# Designing a minibinder against HigB

A tryptophan is the most distinctive residue of this site on HigB, a bacterial mRNA interferase. It belongs to a helical patch that also offers leucine, tyrosine and basic side chains, next to strands bearing valine and phenylalanine.

The target sequence: MNVVAKRILADFWTTHADAKGPVSAWYQEVSKAHWHSPQDIKRQYRSVDFLEHNRVVFDIKGNTYRIIGSVAYAQQAVFIKFVGTHAEYSKIDAKKVTL

The starting binder, 88 residues long: SIEEEREAIVADLRAARRLAGKDVSASKLRALLLDPNGETELLDMLSNTLESLEAKGTGTPSDFSFIVKVMQKIQVYADKAYGSDFNQ

Predicted complex (target, then binder):
């Protein structure tokens, strides 16, 4: 998948050093993945949440961090809409959040 | 040149926004491309455009592919203009 807005991930781990490893691993795995349906994502990530508008919520480093990606299956792209701590995620509307 | 690349991206951004019935000034888009912090706003603008078209069922596969290509161009431009720490 083409992960768009990778600079957002780098900016995030600049202020959250322990996120760099897990978020980088997530980025590498998604970049190599070829998701054609939500089922493909669920097979690779058992704890994801699916929202409206093809948004998917990923748990990073257990429950420490969350990434929201908008998935365009036909284009093989994932658009990062949010990256943050679990506490930050609890304060936003995951269906509407933008960068 | 980087100036030519920037102007091509401005034109592509205007074309992409018009797919969703929006009109954005070239001068505002150019200002965002000249700002190191403008990449995020531009990519968010395009991803919101793509989500809106998909939700309404009004975009074609070619329209979606075009929007994604413009996003890629912006990322390449920003890496050239302002550097990237992502692979370090």

The binder meets HigB through helix 3, helix 4 and the loop that follows, which reaches target Trp13. Both chains have a Gln75, so keep the two apart. All structures and outcomes here are computed predictions, untested by experiment.

## 1. Q75R

Honestly, the Q75R mutant looks like a step backward in the predictions. In the starting binder, Gln75 of helix 4 rests against target Val4 and hydrogen bonds to the backbone of target Ala5. With arginine, the binder cannot be placed reliably. Perhaps the longer, positive side chain fits poorly near target Lys6 and Arg7. The start remains the best design so far.

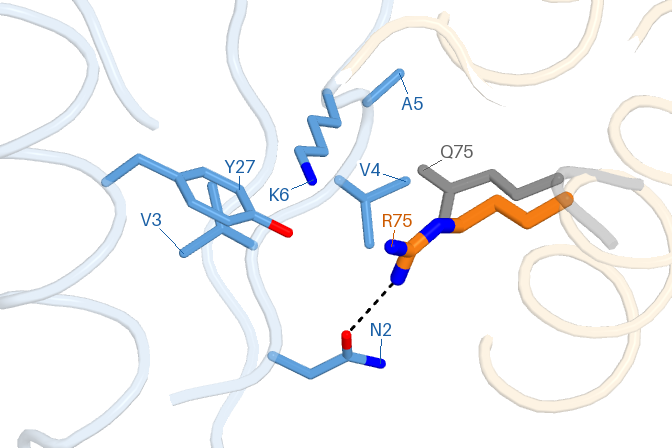
Q75R, with the old side chain in gray, the new one in orange and target residues, including Val4, Ala5 and Lys6, in blue. These views use one predicted model apiece and draw its polar contacts as dashes; the description keeps to bonds found in a majority of the models.

## 2. S47I

Probably, S47I leaves the binder holding HigB far more tightly, as modelled. Binder Ser47, in helix 3, touches target Phe79 and hydrogen bonds to target Lys81. Isoleucine gives up that bond but contacts both Val4 and Phe79 of the target. Covering these hydrophobic strand residues with a branched hydrocarbon is likely worth more than the polar contact. S47I is carried forward.

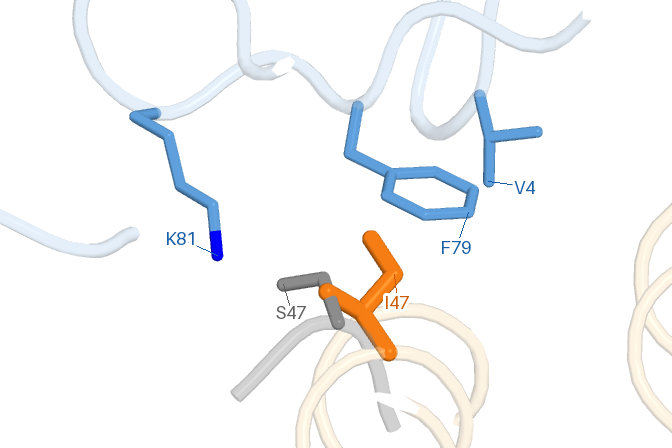
S47I beside target Val4, Phe79 and Lys81.

## 3. E39Y/Q75E

Note on E39Y/Q75E: predicted binding goes down relative to the best design so far. In binder helix 3, Tyr39 trades a salt bridge with target Arg7 for contact with target Ile8 and a hydrogen bond to target Asp11. Binder Glu75 bonds to the target backbone at Lys6 and Arg7, where glutamine uses Val3 and Lys6. Binder Leu43 and Ile47 both lose target Val4. Either mutation could be responsible.

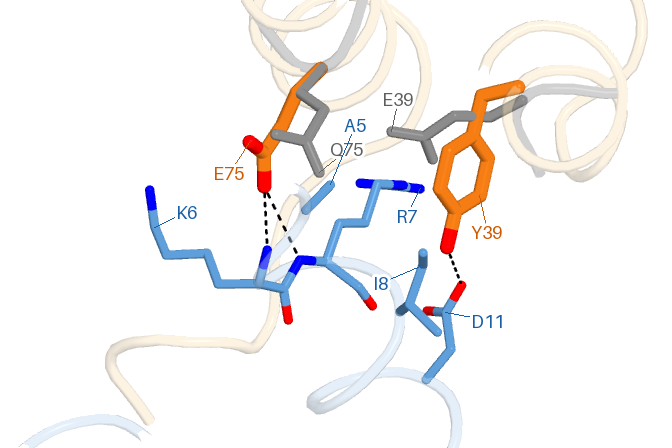
E39Y/Q75E near target Lys6, Arg7, Ile8 and Asp11, with the old binder laid onto the new pose.

## 4. D85P

D85P, applied to this binder, yields a much looser predicted complex. Asp85, in the binder's closing loop, touches target Ala10, and proline adds target Lys6 and Arg7. Elsewhere, however, binder Ile47 loses target Val4, and binder Glu39 no longer lies against Arg7. In this background, the local gain may come at the expense of how the helices sit.

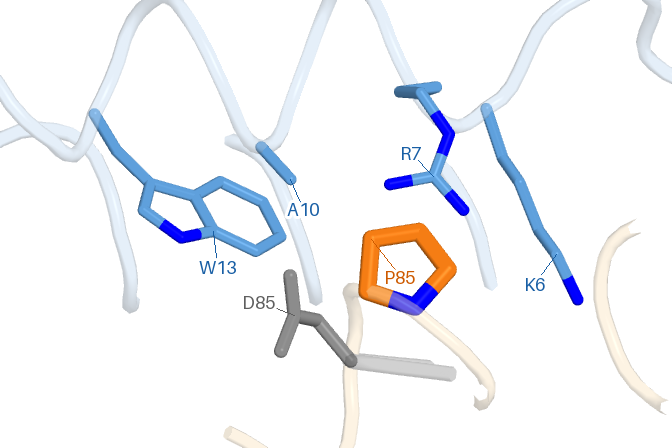
D85P with target Lys6, Arg7, Ala10 and Trp13.

## 5. I47E/F86S

The I47E/F86S mutant honestly looks like a long step backward in the predictions. Binder Ile47 covers target Val4 and Phe79, while Phe86, in the binder's loop, nestles among target Lys6, Leu9, Ala10, Trp13 and Tyr27. The mutant has no dependable docked arrangement. Making both side chains polar plausibly removes hydrophobic burial, though their shares cannot be separated.

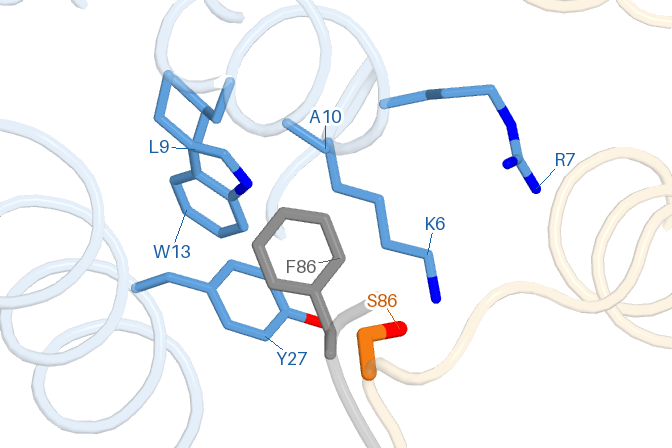
F86S among target Leu9, Trp13 and Tyr27, with the mutant laid onto the earlier design's pose.

## 6. L43Q/F86A

L43Q/F86A probably leaves the binder attached far less tightly, according to the computation. Binder Leu43, in helix 3, normally lies over target Val4 and Ala5. Glutamine makes that position polar, while alanine at binder position 86 removes the ring beside target Trp13. Lost nonpolar contact is a reasonable explanation, but the mutant's placement is too uncertain to inspect.

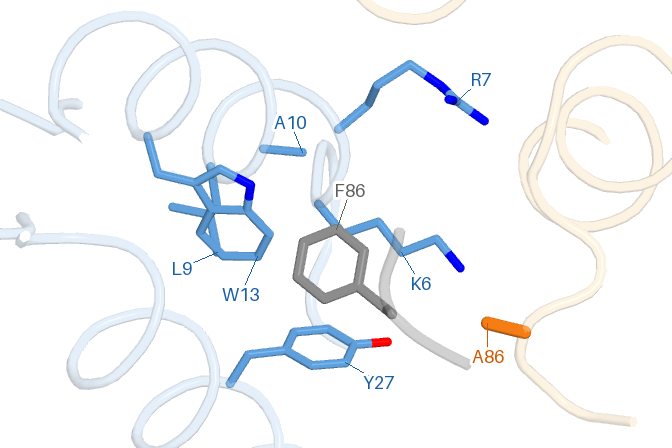
F86A near target Leu9, Trp13 and Tyr27, with the mutant laid onto the earlier design's pose.

## 7. L33M/A78T

Note on L33M/A78T: computed binding drops sharply. Binder position 33, in helix 2, has no lasting target contact with either side chain. Ala78 in binder helix 4 grazes target Arg7, and threonine makes no steady contact. Arg7 loses its salt bridge to binder Glu39 and bonds instead to binder Asn37 and the Pro36 backbone, while binder Ile47 leaves target Val4. The harm appears indirect.

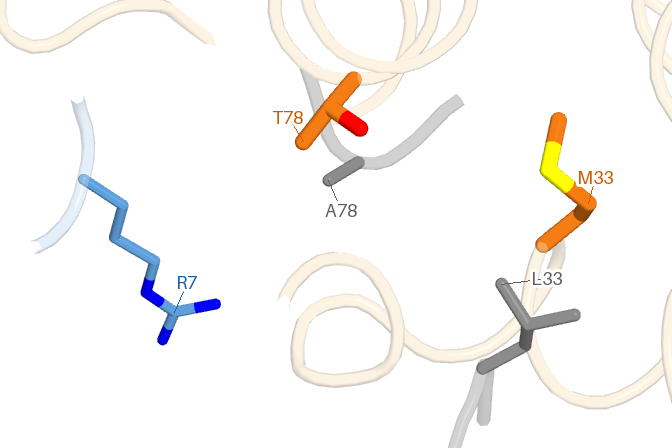
L33M/A78T with target Arg7.

## 8. N48E

Applied to the best design so far, N48E yields a far weaker predicted binder. Neither asparagine nor glutamate at this helix 3 position touches the target steadily. Yet binder Ile47 loses target Val4, and binder Gln75 loses its bond to the backbone of target Val3. The contacts at position 48 do not explain why.

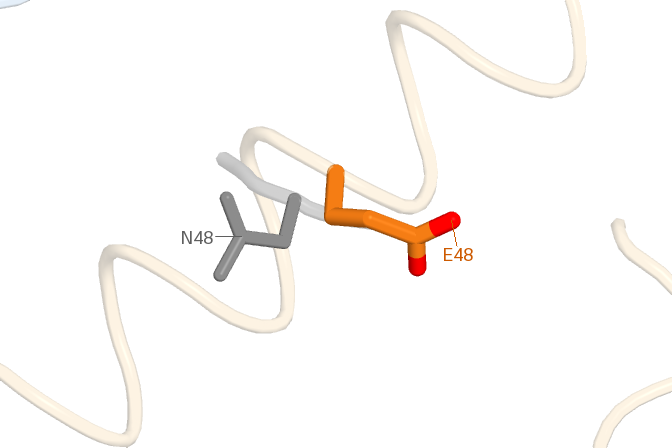
N48E, with no target residue close enough to be drawn.

## 9. M71L/A78F

Honestly, the modelled M71L/A78F mutant looks like a major setback. Met71, in binder helix 4, lies against target Val4 and Phe79, and binder Ala78 only brushes target Arg7. No trustworthy complex emerges for the mutant. Leucine may lack methionine's reach, or phenylalanine may crowd its neighbors. The S47I binder is still the best design so far.

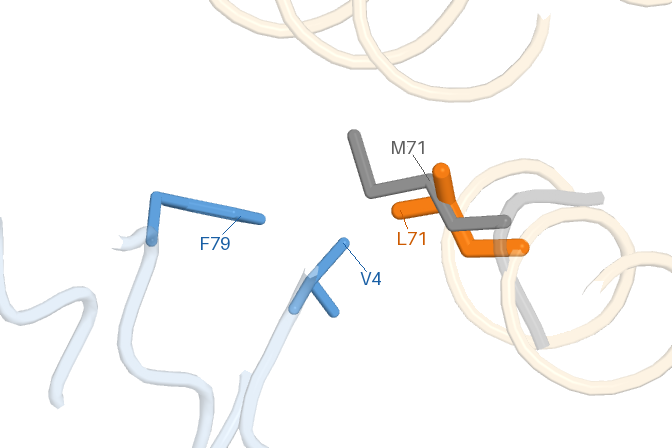
M71L beside target Val4 and Phe79.

## 10. L50F/D85P

Probably, L50F/D85P leaves the binder gripping HigB more tightly, as predicted. Leu50 in binder helix 3 touches only target Phe79, whereas phenylalanine also reaches target Ala72 and Gln75. Binder Pro85 keeps the loop's contact with target Ala10. Since D85P alone does much worse on the same background, the broader aromatic side chain is the likely source of the gain. Both mutations are carried forward.

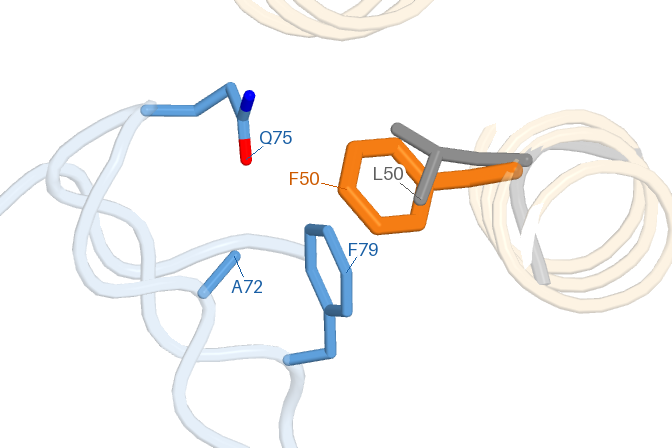
L50F with target Ala72, Gln75 and Phe79.

## 11. I47S

Note on I47S: expected binding goes down. Serine at binder position 47 recovers its hydrogen bond to target Lys81 but gives up target Val4. Binder Asp44 gains a salt bridge to Lys81, while binder Gln75 loses backbone bonds to target Val3 and Lys6. The added polar contacts apparently cannot replace isoleucine's hydrophobic fit, so Ile47 stays.

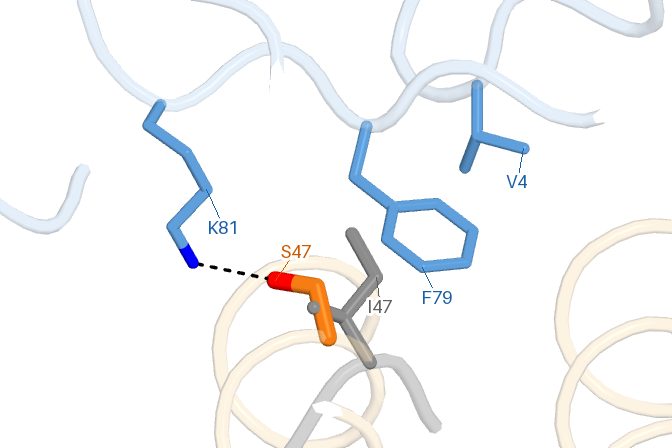
I47S beside target Val4, Phe79 and Lys81.

## 12. L43F

L43F, applied to this binder, yields a looser modelled complex. Phenylalanine meets the same target residues as leucine, Val4 and Ala5. However, neighboring binder Ile47 loses Val4, and binder Gln75 loses its bond to the Ala5 backbone. The ring seems to disturb its neighbors without finding a new partner of its own.

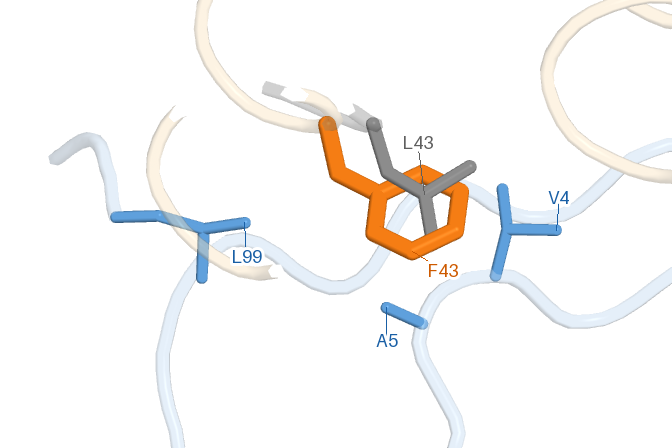
L43F with target Val4, Ala5 and Leu99.

## 13. D44G/Q72L

Honestly, the D44G/Q72L mutant looks like an improvement in predicted binding. Position 44 of binder helix 3 skims target Leu99 before and after, and position 72 of helix 4 stays against target Asn2. Removing a charge or adding nonpolar surface might help, but the unchanged contacts offer no explanation and single out neither mutation. Both join the best design so far.

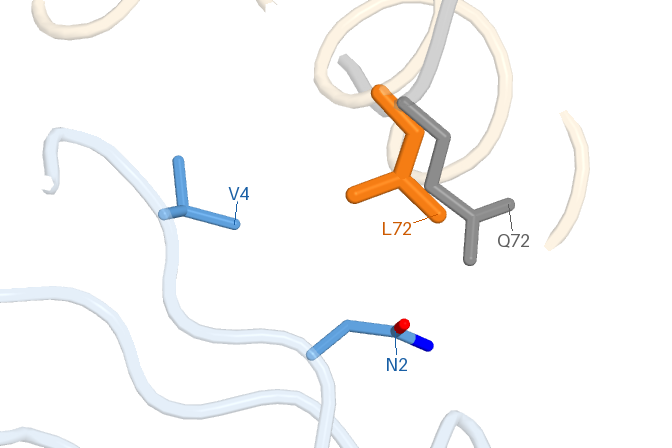
Q72L near target Asn2 and Val4.

## 14. L43K/F86G

By prediction, L43K/F86G probably leaves the binder far less tightly bound. Binder Lys43 still reaches target Val4 and Ala5, but brings a charge to that nonpolar surface. Binder Gly86 loses target Leu9 and Tyr27 and hardly reaches target Trp13. Binder Gln75 also loses backbone bonds. Either substitution could account for the decline.

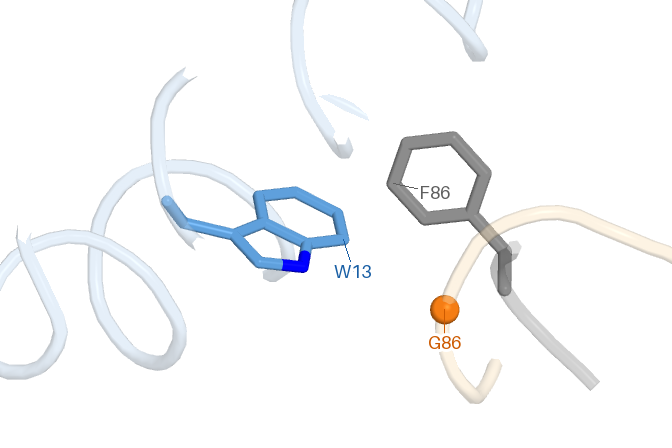
F86G beside target Trp13, with the old binder laid onto the new pose.

## 15. F50Y/P61H

Note on F50Y/P61H: predicted binding stays about level. Binder Tyr50 keeps the ring's contacts with target Ala72, Gln75 and Phe79 and adds a hydrogen bond to that glutamine. His61, in binder helix 4, bonds to the same residue, which proline only grazes, and touches target Ala74. The new bonds may merely replace bonds to water. Neither mutation is kept.

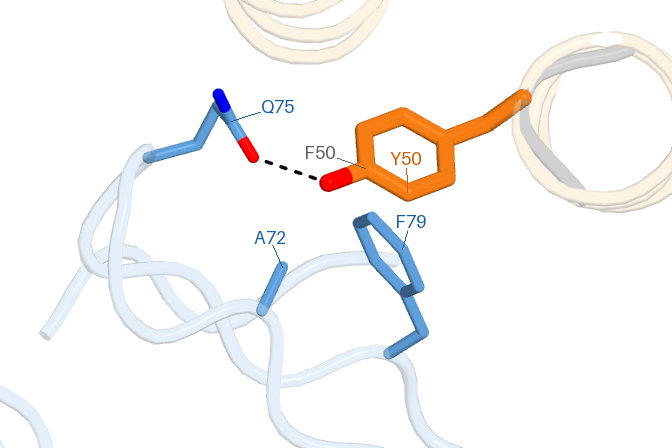
F50Y with target Ala72, Gln75 and Phe79.

## 16. S65N

S65N yields a binder computed to be roughly equivalent to the best design so far. Ser65, in binder helix 4, scarcely meets target Gln75, whereas asparagine hydrogen bonds to it. Binder Glu51 also gains a bond to target Ser70. Again, the cost of shedding water may cancel the benefit. Ser65 stays.

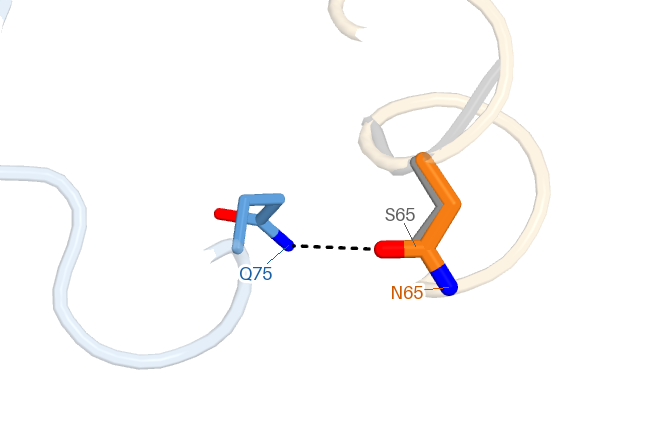
S65N beside target Gln75.

## 17. L43A/F86E

The L43A/F86E mutant, as modelled, honestly looks like a step backward. Binder Ala43 makes only glancing contact with target Val4 and Ala5. Binder Glu86 forms a salt bridge with target Lys6 but abandons target Leu9, Trp13 and Tyr27. The charge pair may offset part of the hydrophobic contact lost at the two positions.

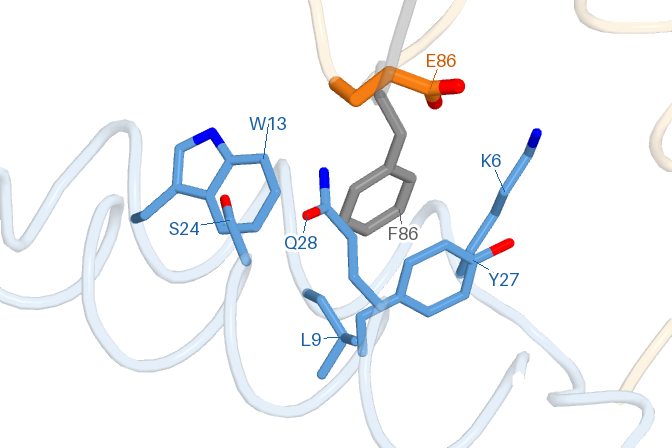
F86E among target Lys6, Leu9, Trp13 and Tyr27.

## 18. F50R

Probably, F50R leaves the binder with lower predicted affinity. Arginine keeps target Phe79 but loses target Ala72 and Gln75, and binder Ile47 slips off target Val4. Like leucine at this position, it covers less of the target, which supports the idea that an aromatic ring suits this surface.

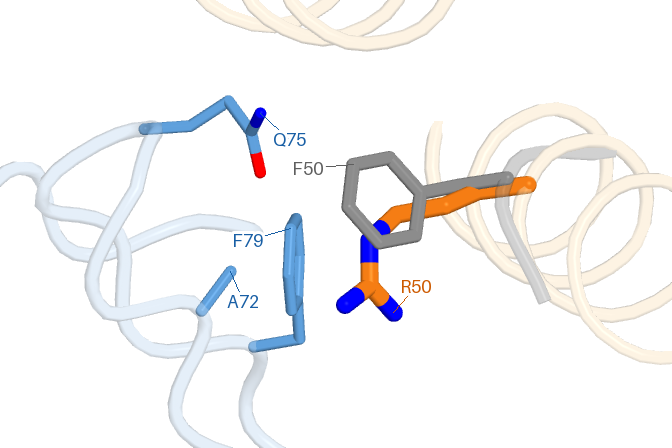
F50R with target Ala72, Gln75 and Phe79.

## 19. L43Y/E51L

Note on L43Y/E51L: modelled binding falls steeply. Binder Tyr43 retains target Val4 and Ala5, but binder Ile47 loses Val4, as it does with L43F. Leucine at position 51 of binder helix 3 removes the salt bridge to target Lys81. Crowding and the missing charge pair may both contribute, and neither mutation is kept.

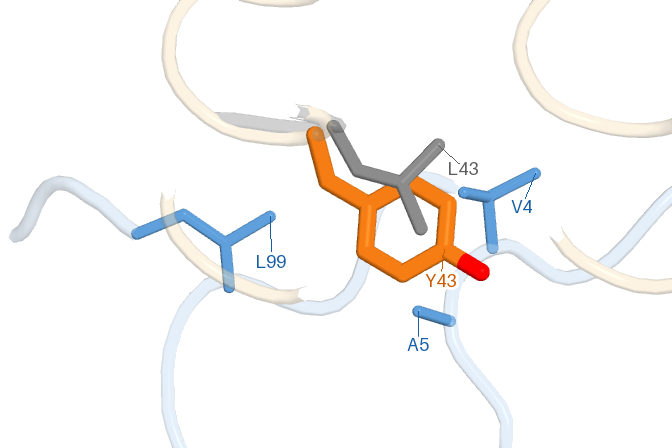
L43Y with target Val4, Ala5 and Leu99.

## What HigB wants from a binder

The best design overall carries D44G/S47I/L50F/Q72L/D85P. It is predicted to bind far better than the start, with a confidently modelled interface.

Its sequence: SIEEEREAIVADLRAARRLAGKDVSASKLRALLLDPNGETELLGMLINTFESLEAKGTGTPSDFSFIVKVMLKIQVYADKAYGSPFNQ

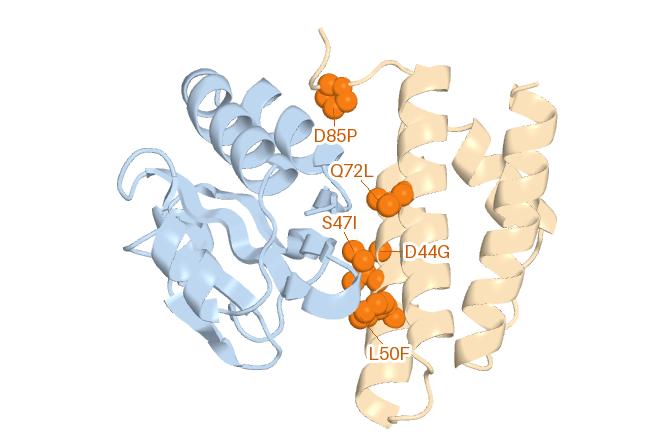
The whole final complex, with HigB in pale blue, the binder in pale orange and side chains that differ from the start as orange spheres.

The predictions favor a fitted hydrophobic cover for target Val4 and Phe79. The clearest preferences on the binder are isoleucine at 47, an aromatic ring at 50 and leucine over phenylalanine at 43, with Val68 and Met71 completing the surface. Binder Phe86 covers the patch around target Trp13. Every mutant lacking that ring does worse, although each also carries another mutation.

Around these patches, the favored design keeps binder Gln75 bonded to the target backbone. It also pairs binder acids with target bases: Glu39 with Arg7, Asp79 with Lys6 and Arg7, and Glu51 with Lys81. Binder Gly44 and Leu72 are supported only as a pair, and Pro85 only alongside Phe50.

The predictions argue against small polar or charged replacements at the binder's hydrophobic positions, extra bulk at 43, arginine at 75 and glutamate at 48. Additional hydrogen bonds to target Gln75 bring no evident gain. Many poorer mutants lose the contact between binder Ile47 and target Val4, so check it even when a mutation lies elsewhere.